Engineer: The target is ADP-ribose pyrophosphatase from Dehalococcoides.

Target sequence: MVEKILSSHYIYCGNLVKLRKVTVELPSGKTAPRELVEHNPCVVVVALDTDGKLLMVKQYRLAAAQDMLELVAGSMDRGETPEESTRRELREEAGYKPNTLRRLGGFYSSPGFLTEYLYVLVATDLEYAPLTAEDTEDIEVFRYTPAEVKAMIANQQITDSKTLAGLMLYFSQTSG

Starting nanobody, numbered sequentially along its chain: EVQLVESGGGLVQAGGSLRLSCVASGITSGLPYMAWYRQPPGNERDWVATIGLLSTDYADSVKGRFTVSRDNAKNTLYLQMNSLEPEDTATYYCWDMIRDIWGQGTLVTVSS

Predicted structure:
């Protein structure tokens, strides 16, 4: 059932997110307020080396006040396809160009208030071809076997939601 | 099966207007993140506009002349093109970015 936007007002417009308050008309004819955060789509990358190990990164996350172990991920730039964004992000964060990409699917991170949709891609046939980016200076790269990653999930060592969702999609398609 | 069908292309004189439509069939969940691209003759596809839930973004070359909109009740995406120039001649495609589905394209020819 569709909600009709009656009015909308931006509270904050930043480089990454925009916050707005919206008044909607419900199917019943009643009105309701919505608080929405606009965010570009993103990619989340399950990257595998020739040994079948997953590439992961560790970086400080201010919103969680800690270093977090994550899959490579990032916001899509204007006009990028998910594949273009994945090639750029993997080169920037992990230093590798994927010569083979496959889409697994995607998900909304928090659709109750956030417009962010994340594409999940598998990246293989990795070639060392880094790109320099300012925001990747403090990113460490790690390689883990699938068994090690599953153990880290079970032991609460991975708590980033996009990483858990991407890994769940990957493991659900590779275990039968 | 989900399909996108563009329409509304044609021949128009410079300075004129056209409204393109992109109708999605085989879905019930709406069109939350869509884009328009165009392919000029002999060239690669160029991004034209993106529409998300509440926001729009445009390539600099069309900003102020083109307006993207969506009617979720009809599962239809629109591109209103005003003040057309010969450089706008291209095949125009809609793209469902979530489902990774492209339409077949509709040709727009702008004569001088």
């Amino acid at each position: 059932m569709v909600e009709k936007i009656l009015s909308s007002h931006y509270i904050y417009c930043g480089n990454l997110v925009k916050l707005r308050k919206v008044t909607v008309e419900l199917p019943s004819g009643k009105t309701a307020p919505r608080e929405l955060v606009e965010h570009n789509p993103c990619v989340v990358v399950v990257a595998l080396d020739t040994d079948g190990k997953l590439l992961m990164v560790k970086q400080y996350r201010l919103a969680a006040a800690q270093d977090m172990l994550e899959l490579v991920a990032g916001s899509m730039d204007r006009g990028e396809t998910p594949e273009e964004s994945t090639r750029r992000e993997l080169r920037e964060e992990a230093g590798y160009k994927p010569n083979t990409l496959r889409r697994l699917g995607g998900f909304y991170s928090s659709p109750g208030f956030l417009t962010e949709y994340l594409y999940v891609l598998v990246a293989t046939d990795l070639e060392y071809a880094p790109l320099t980016a300012e925001d990747t200076e403090d990113i460490e790269v790690f390689r883990y076997t699938p068994a090690e990653v599953k153990a880290m999930i079970a032991n609460q060592q991975i708590t980033d939601s996009k990483t858990l969702a991407g890994l769940m999609l990957y493991f659900s398609q590779t275990s039968g | 099966e989900v399909q996108l069908v563009e329409s509304g292309g044609g021949l128009v004189q410079a300075g004129g207007s056209l409204r393109l439509s992109c109708v999605a069939s085989g879905i019930t969940s709406g069109l939350p993140y869509m884009a328009w691209y165009r392919q000029p003759p002999g060239n690669e596809r160029d991004w034209v506009a993106t529409i998300g839930l509440l926001s729009t973004d445009y390539a600099d070359s069309v900003k102020g002349r083109f307006t993207v909109s969506r009617d979720n009740a009809k599962n239809t995406l629109y591109l209103q093109m005003n003040s057309l120039e010969p450089e706008d001649t291209a095949t125009y495609y809609c793209w469902d970015m979530i489902r990774d589905i492209w339409g077949q394209g509709t040709l727009v020819t702008v004569s001088s």

Analyst: Every structure described here, and every gain, loss or neutral effect, is a computational estimate rather than a measurement.

Engineer: What happens with Ser55Val in the binder's CDR2 and Asp100Gln in CDR3?

Analyst: This variant is expected to be a weaker binder than the starting design, which remains the current lead. Ser55 only grazes the target, while Asp100 forms a salt bridge with target Arg103, despite lying near the like-charged Glu83. Glutamine gives up that charge pairing, but the variant has no reliable pose, and neither replacement can be singled out.

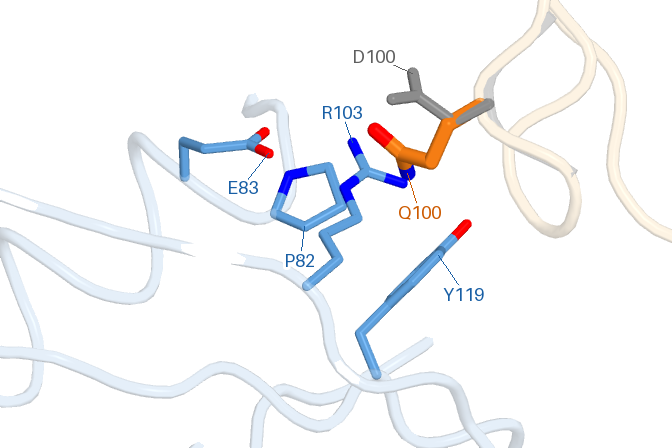
Asp100Gln laid onto the earlier pose near target Pro82, Glu83, Arg103 and Tyr119, with the old side chain gray, the new one orange and target residues blue. Only one of the repeated predictions is pictured each time, with dashes for its possible hydrogen bonds; some don't hold up in repeat predictions, and the text doesn't count them.

Engineer: How about Leu54Tyr in CDR2 with Met97Trp in CDR3?

Analyst: The pair is computed to be unfavorable. Leu54 rests against target Arg20 and Leu36, and its backbone hydrogen-bonds to Arg20. Met97 makes a backbone hydrogen bond to target Tyr119. Both replacements add bulk, but without a dependable pose, crowding is only a guess.

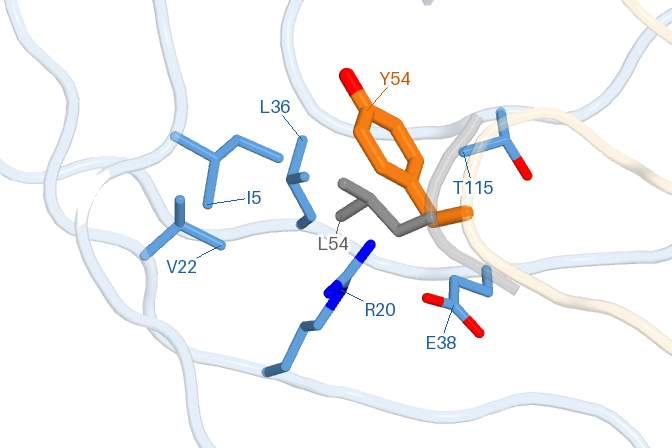
Leu54Tyr beside target Ile5, Arg20, Val22, Leu36, Glu38 and Thr115.

Engineer: And Asp57Asn in CDR2?

Analyst: Predicted binding is about the same. Asparagine still lies against target Arg78 but loses aspartate's salt bridge to it, so that charge pair seems dispensable here.

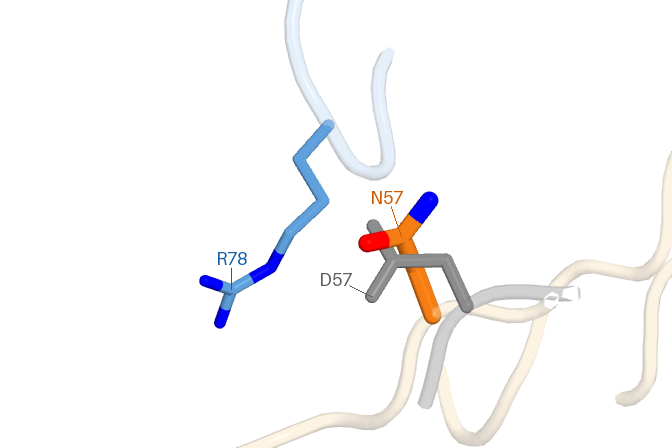
Asp57Asn next to target Arg78.

Engineer: What does Tyr33Phe do in CDR1?

Analyst: It is computed to be neutral. Either ring sits against target Pro41, which suggests that the nonpolar surface matters more than the hydroxyl.

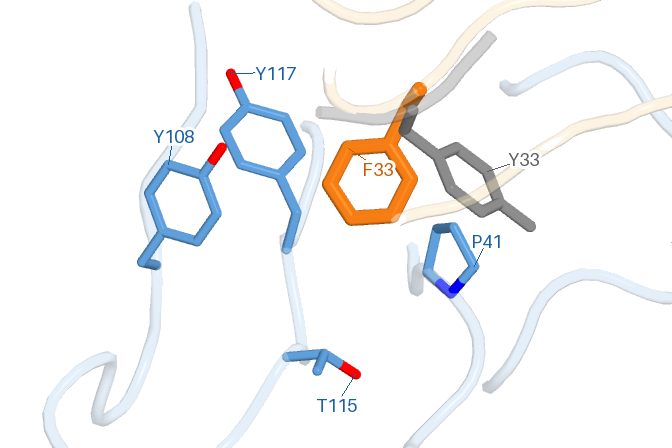
Tyr33Phe with target Pro41, Tyr108, Thr115 and Tyr117.

Engineer: What about Ala59Gln in CDR2?

Analyst: No real change in binding is expected. Alanine and glutamine both merely brush target Arg78, so the longer side chain finds nothing new to hold.

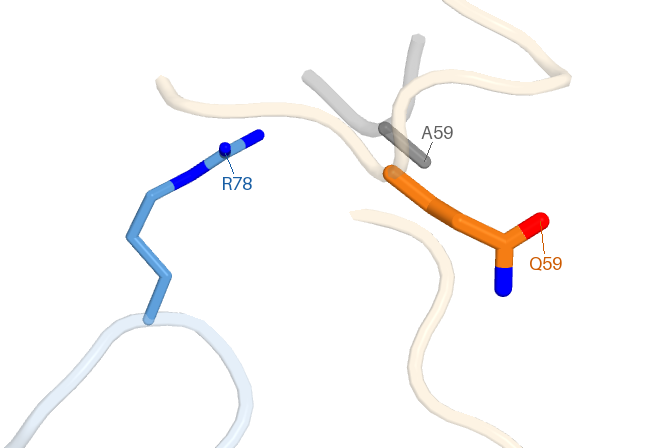
Ala59Gln near target Arg78.

Engineer: How does Leu54Asn fare?

Analyst: It is expected to give a weaker binder. No convincing pose emerges, but a small polar amide is probably a poor substitute for leucine against target Leu36 and the hydrocarbon stretch of Arg20.

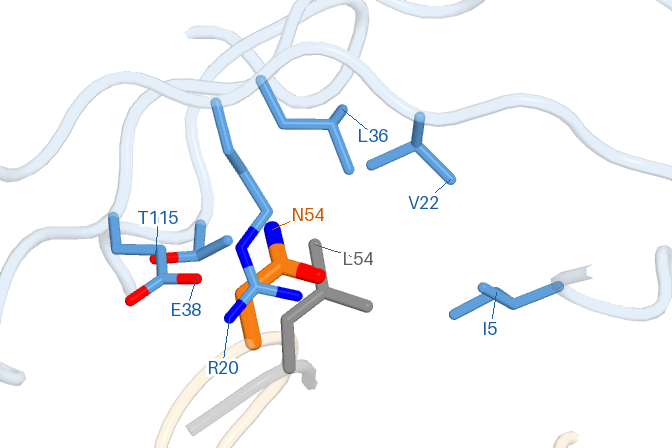
Leu54Asn laid onto the earlier pose, with target Ile5, Arg20, Val22, Leu36, Glu38 and Thr115.

Engineer: And Leu54Trp?

Analyst: Binding is computed to be roughly unchanged. Tryptophan keeps leucine's contacts, including the backbone bond to target Arg20, and also reaches Ile5, Glu38 and Thr115. The site evidently has room for a large ring, so size alone is an unlikely explanation for the variant with Tyr54. The wider contact brings no clear gain, and the starting design is still the current lead.

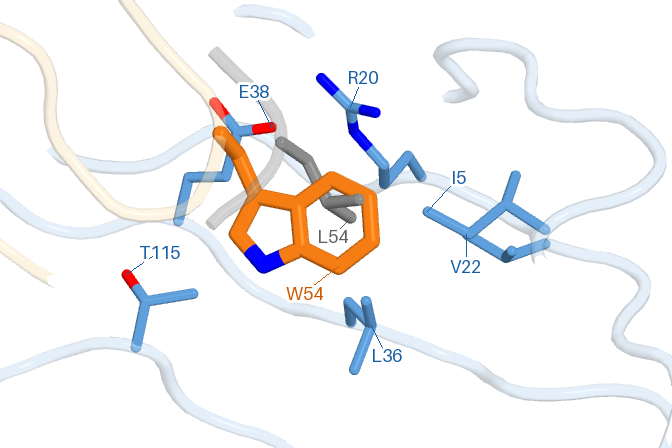
Leu54Trp among target Ile5, Arg20, Val22, Leu36, Glu38 and Thr115.

Engineer: What if Tyr33Ile is combined with Trp95His in CDR3?

Analyst: Together they are computed to be unfavorable. In the current lead, Tyr33 covers target Pro41, and Trp95 lies against Thr81 and Pro82, where a helix begins. Smaller side chains might cover these prolines less well, but the pose is uncertain and either replacement could be responsible.

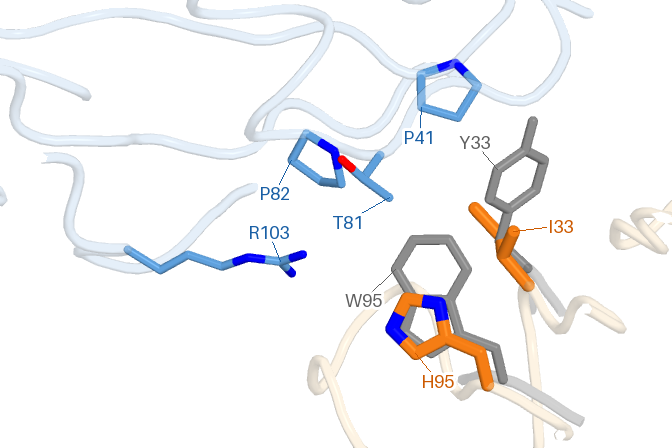
Tyr33Ile and Trp95His with target Pro41, Thr81, Pro82 and Arg103.

Engineer: What comes of Tyr33Ser with Asp100Glu?

Analyst: A weaker binder is expected. Serine offers target Pro41 little nonpolar surface, while glutamate keeps the charge that pairs with Arg103 but holds it farther out. With no trustworthy pose, their effects cannot be separated.

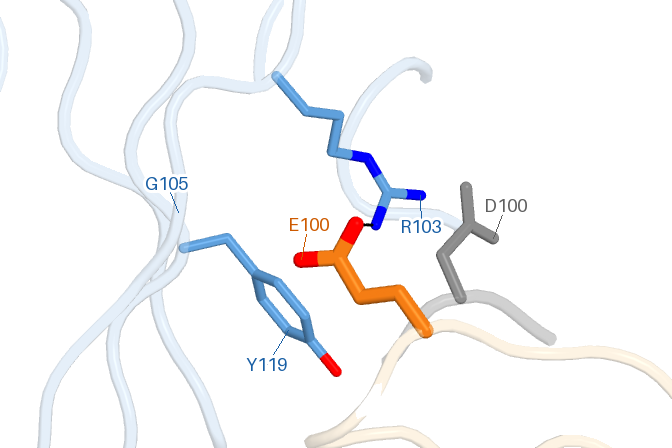
Asp100Glu near target Arg103, Gly105 and Tyr119.

Engineer: What about Tyr58Asp in CDR2?

Analyst: This replacement is computed to be favorable, and the variant becomes the current lead. Position 58 keeps its backbone hydrogen bond to target Arg78, and binder Ser55 gains a hydrogen bond to target Glu38. Aspartate's side chain makes no new contact, so the benefit may be indirect, perhaps from how CDR2 settles.

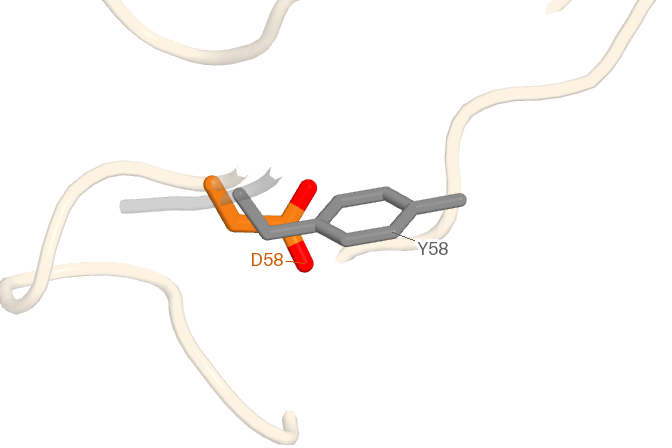
Tyr58Asp, with no target residue close enough to be drawn.

Engineer: On that background, what do Tyr33Leu and Asp100Tyr do?

Analyst: The variant is expected to be a much stronger binder, and both replacements carry forward into the current lead. Leu33 preserves the contact with target Pro41. Tyr100 gives up the salt bridge but lies against target Pro82, Arg103 and Tyr119 and hydrogen-bonds to Glu83. A neutral ring with a hydroxyl plausibly suits this mix of charges and nonpolar surface better than an acid does, although the gain belongs to the pair. It comes even though binder Ser55 loses its bond to target Glu38.

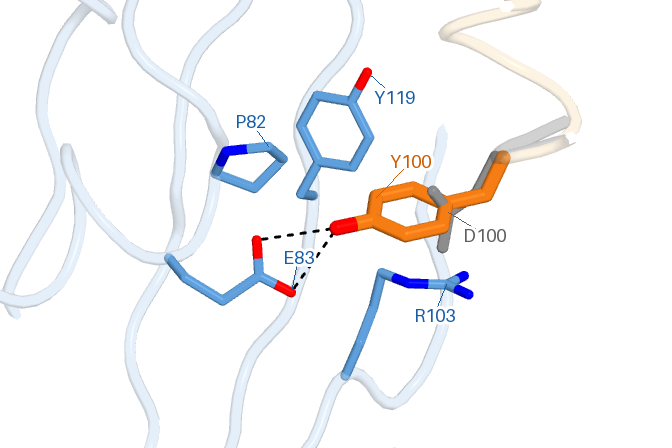
Asp100Tyr with target Pro82, Glu83, Arg103 and Tyr119.

Engineer: How do Asp57Gln and Met97Ile compare with that?

Analyst: They are computed to be strongly unfavorable, with no reliable pose. Glutamine cannot form Asp57's salt bridge with target Arg78, though asparagine lost it harmlessly in the starting design. Branched isoleucine might disturb position 97's backbone bond to target Tyr119, but neither explanation is isolated.

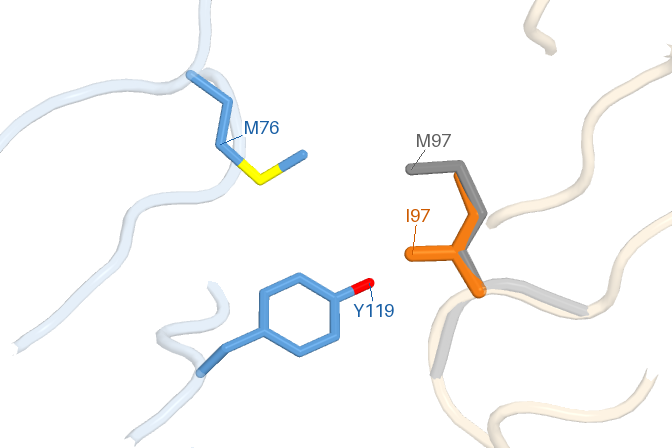
Met97Ile laid onto the earlier pose near target Met76 and Tyr119.

Engineer: What is the effect of Leu54Glu?

Analyst: Expect a much weaker binder. In the current lead, Leu54 nestles against target Ile5 and Arg20, with a backbone bond to the latter. Glutamate could in principle pair with that arginine, yet no credible pose results. As with asparagine, the likely cost is a polar group on a largely nonpolar patch, here with the target's acidic Glu38 nearby.

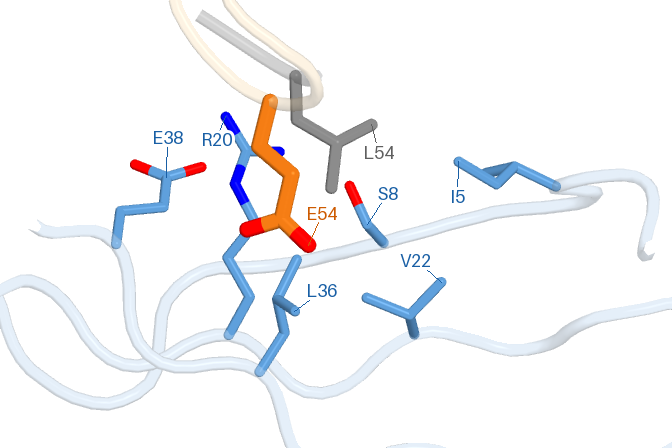
Leu54Glu laid onto the earlier pose, with target Ile5, Ser8, Arg20, Val22, Leu36 and Glu38.

Engineer: And Gly52Leu with Leu54Ile, both in CDR2?

Analyst: The combination is computed to be favorable and becomes the current lead. Gly52 has no steady contact, whereas leucine leans on target Glu38. Ile54 touches target Ile5, Arg20 and Leu36, and its backbone bond goes to Glu38 in place of Arg20. Binder Ser55 now hydrogen-bonds to target Tyr10, Arg20 and Glu38, with its backbone also bonding to Glu38. The loop seems to seat more snugly against the target's strands, though neither replacement can take the credit alone.

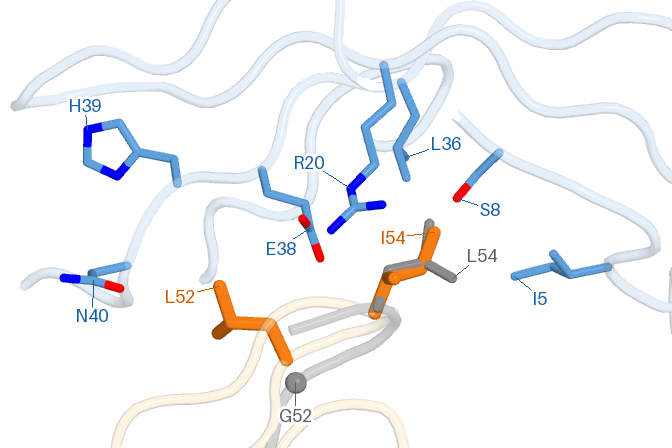
Gly52Leu and Leu54Ile with target Ile5, Ser8, Arg20, Leu36, Glu38, His39 and Asn40.

Engineer: What does Ser55His do there?

Analyst: Expected binding stays about level, so the current lead keeps serine. Histidine retains the bond to target Tyr10 and the backbone bond to Glu38, but loses the side-chain bonds to Arg20 and Glu38. A contact with target Lys18 and a new backbone bond from binder Leu53 to Glu38 may compensate.

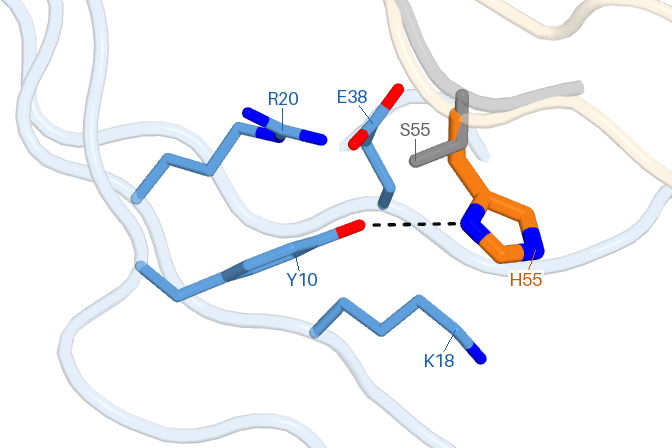
Ser55His with target Tyr10, Lys18, Arg20 and Glu38.

Engineer: And Ser55Arg?

Analyst: This too is computed to be neutral. Arginine exchanges serine's bonds for one to target Asn40 and sits near the like-charged Lys18. Binder Leu53 loses contact with target Ile5, Ile54 its backbone bond to Glu38, and Asp57 its close fit against Arg78. The contacts do not explain why these losses cost so little.

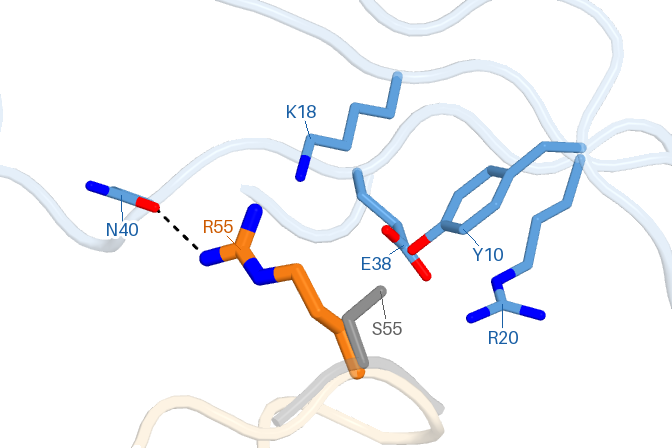
Ser55Arg with target Tyr10, Lys18, Arg20, Glu38 and Asn40.

Engineer: Which design comes out best overall?

Analyst: The one carrying Tyr33Leu, Gly52Leu, Leu54Ile, Tyr58Asp and Asp100Tyr. It is expected to be a much stronger binder than the starting design, although its modelled interface is only moderately certain.

Its sequence: EVQLVESGGGLVQAGGSLRLSCVASGITSGLPLMAWYRQPPGNERDWVATILLISTDDADSVKGRFTVSRDNAKNTLYLQMNSLEPEDTATYYCWDMIRYIWGQGTLVTVSS

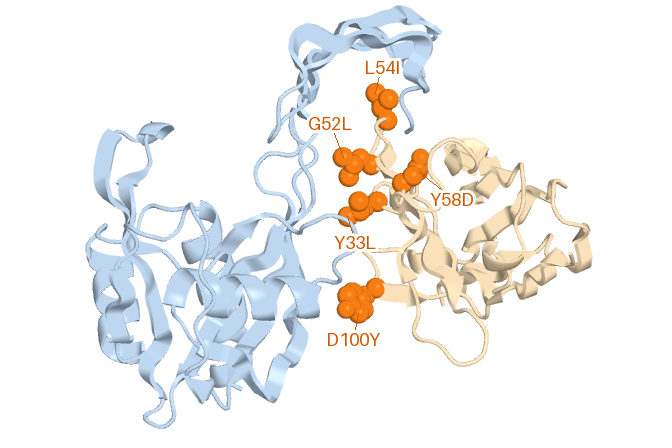
The whole final complex, with the target pale blue, the binder pale orange and side chains that differ from the start as orange spheres.

Engineer: So what does this target want from a binder?

Analyst: In CDR2, the predictions favor nonpolar side chains at 52 to 54, against target Ile5, Arg20, Leu36 and Glu38. Position 54 takes leucine, isoleucine or tryptophan, while asparagine and glutamate are best avoided. Serine at 55 bonds to the neighboring polar residues, though histidine and arginine do about as well.

Aspartate is favored over tyrosine at 58, whose backbone holds target Arg78. Binder Asp57 and Asp60 pair with that arginine, while framework Trp47 and Tyr37 engage the same loop.

The best design has leucine at 33 against target Pro41 and tyrosine at 100 among Pro82, Glu83, Arg103 and Tyr119, a pairing that brings the largest predicted gain. It also retains Trp95 against target Pro82, Ile98 against Tyr117 and Met97's backbone bond to Tyr119. Variants altering 95 or 97 fare worse in the predictions, but always alongside another replacement, so keeping those residues is a precaution.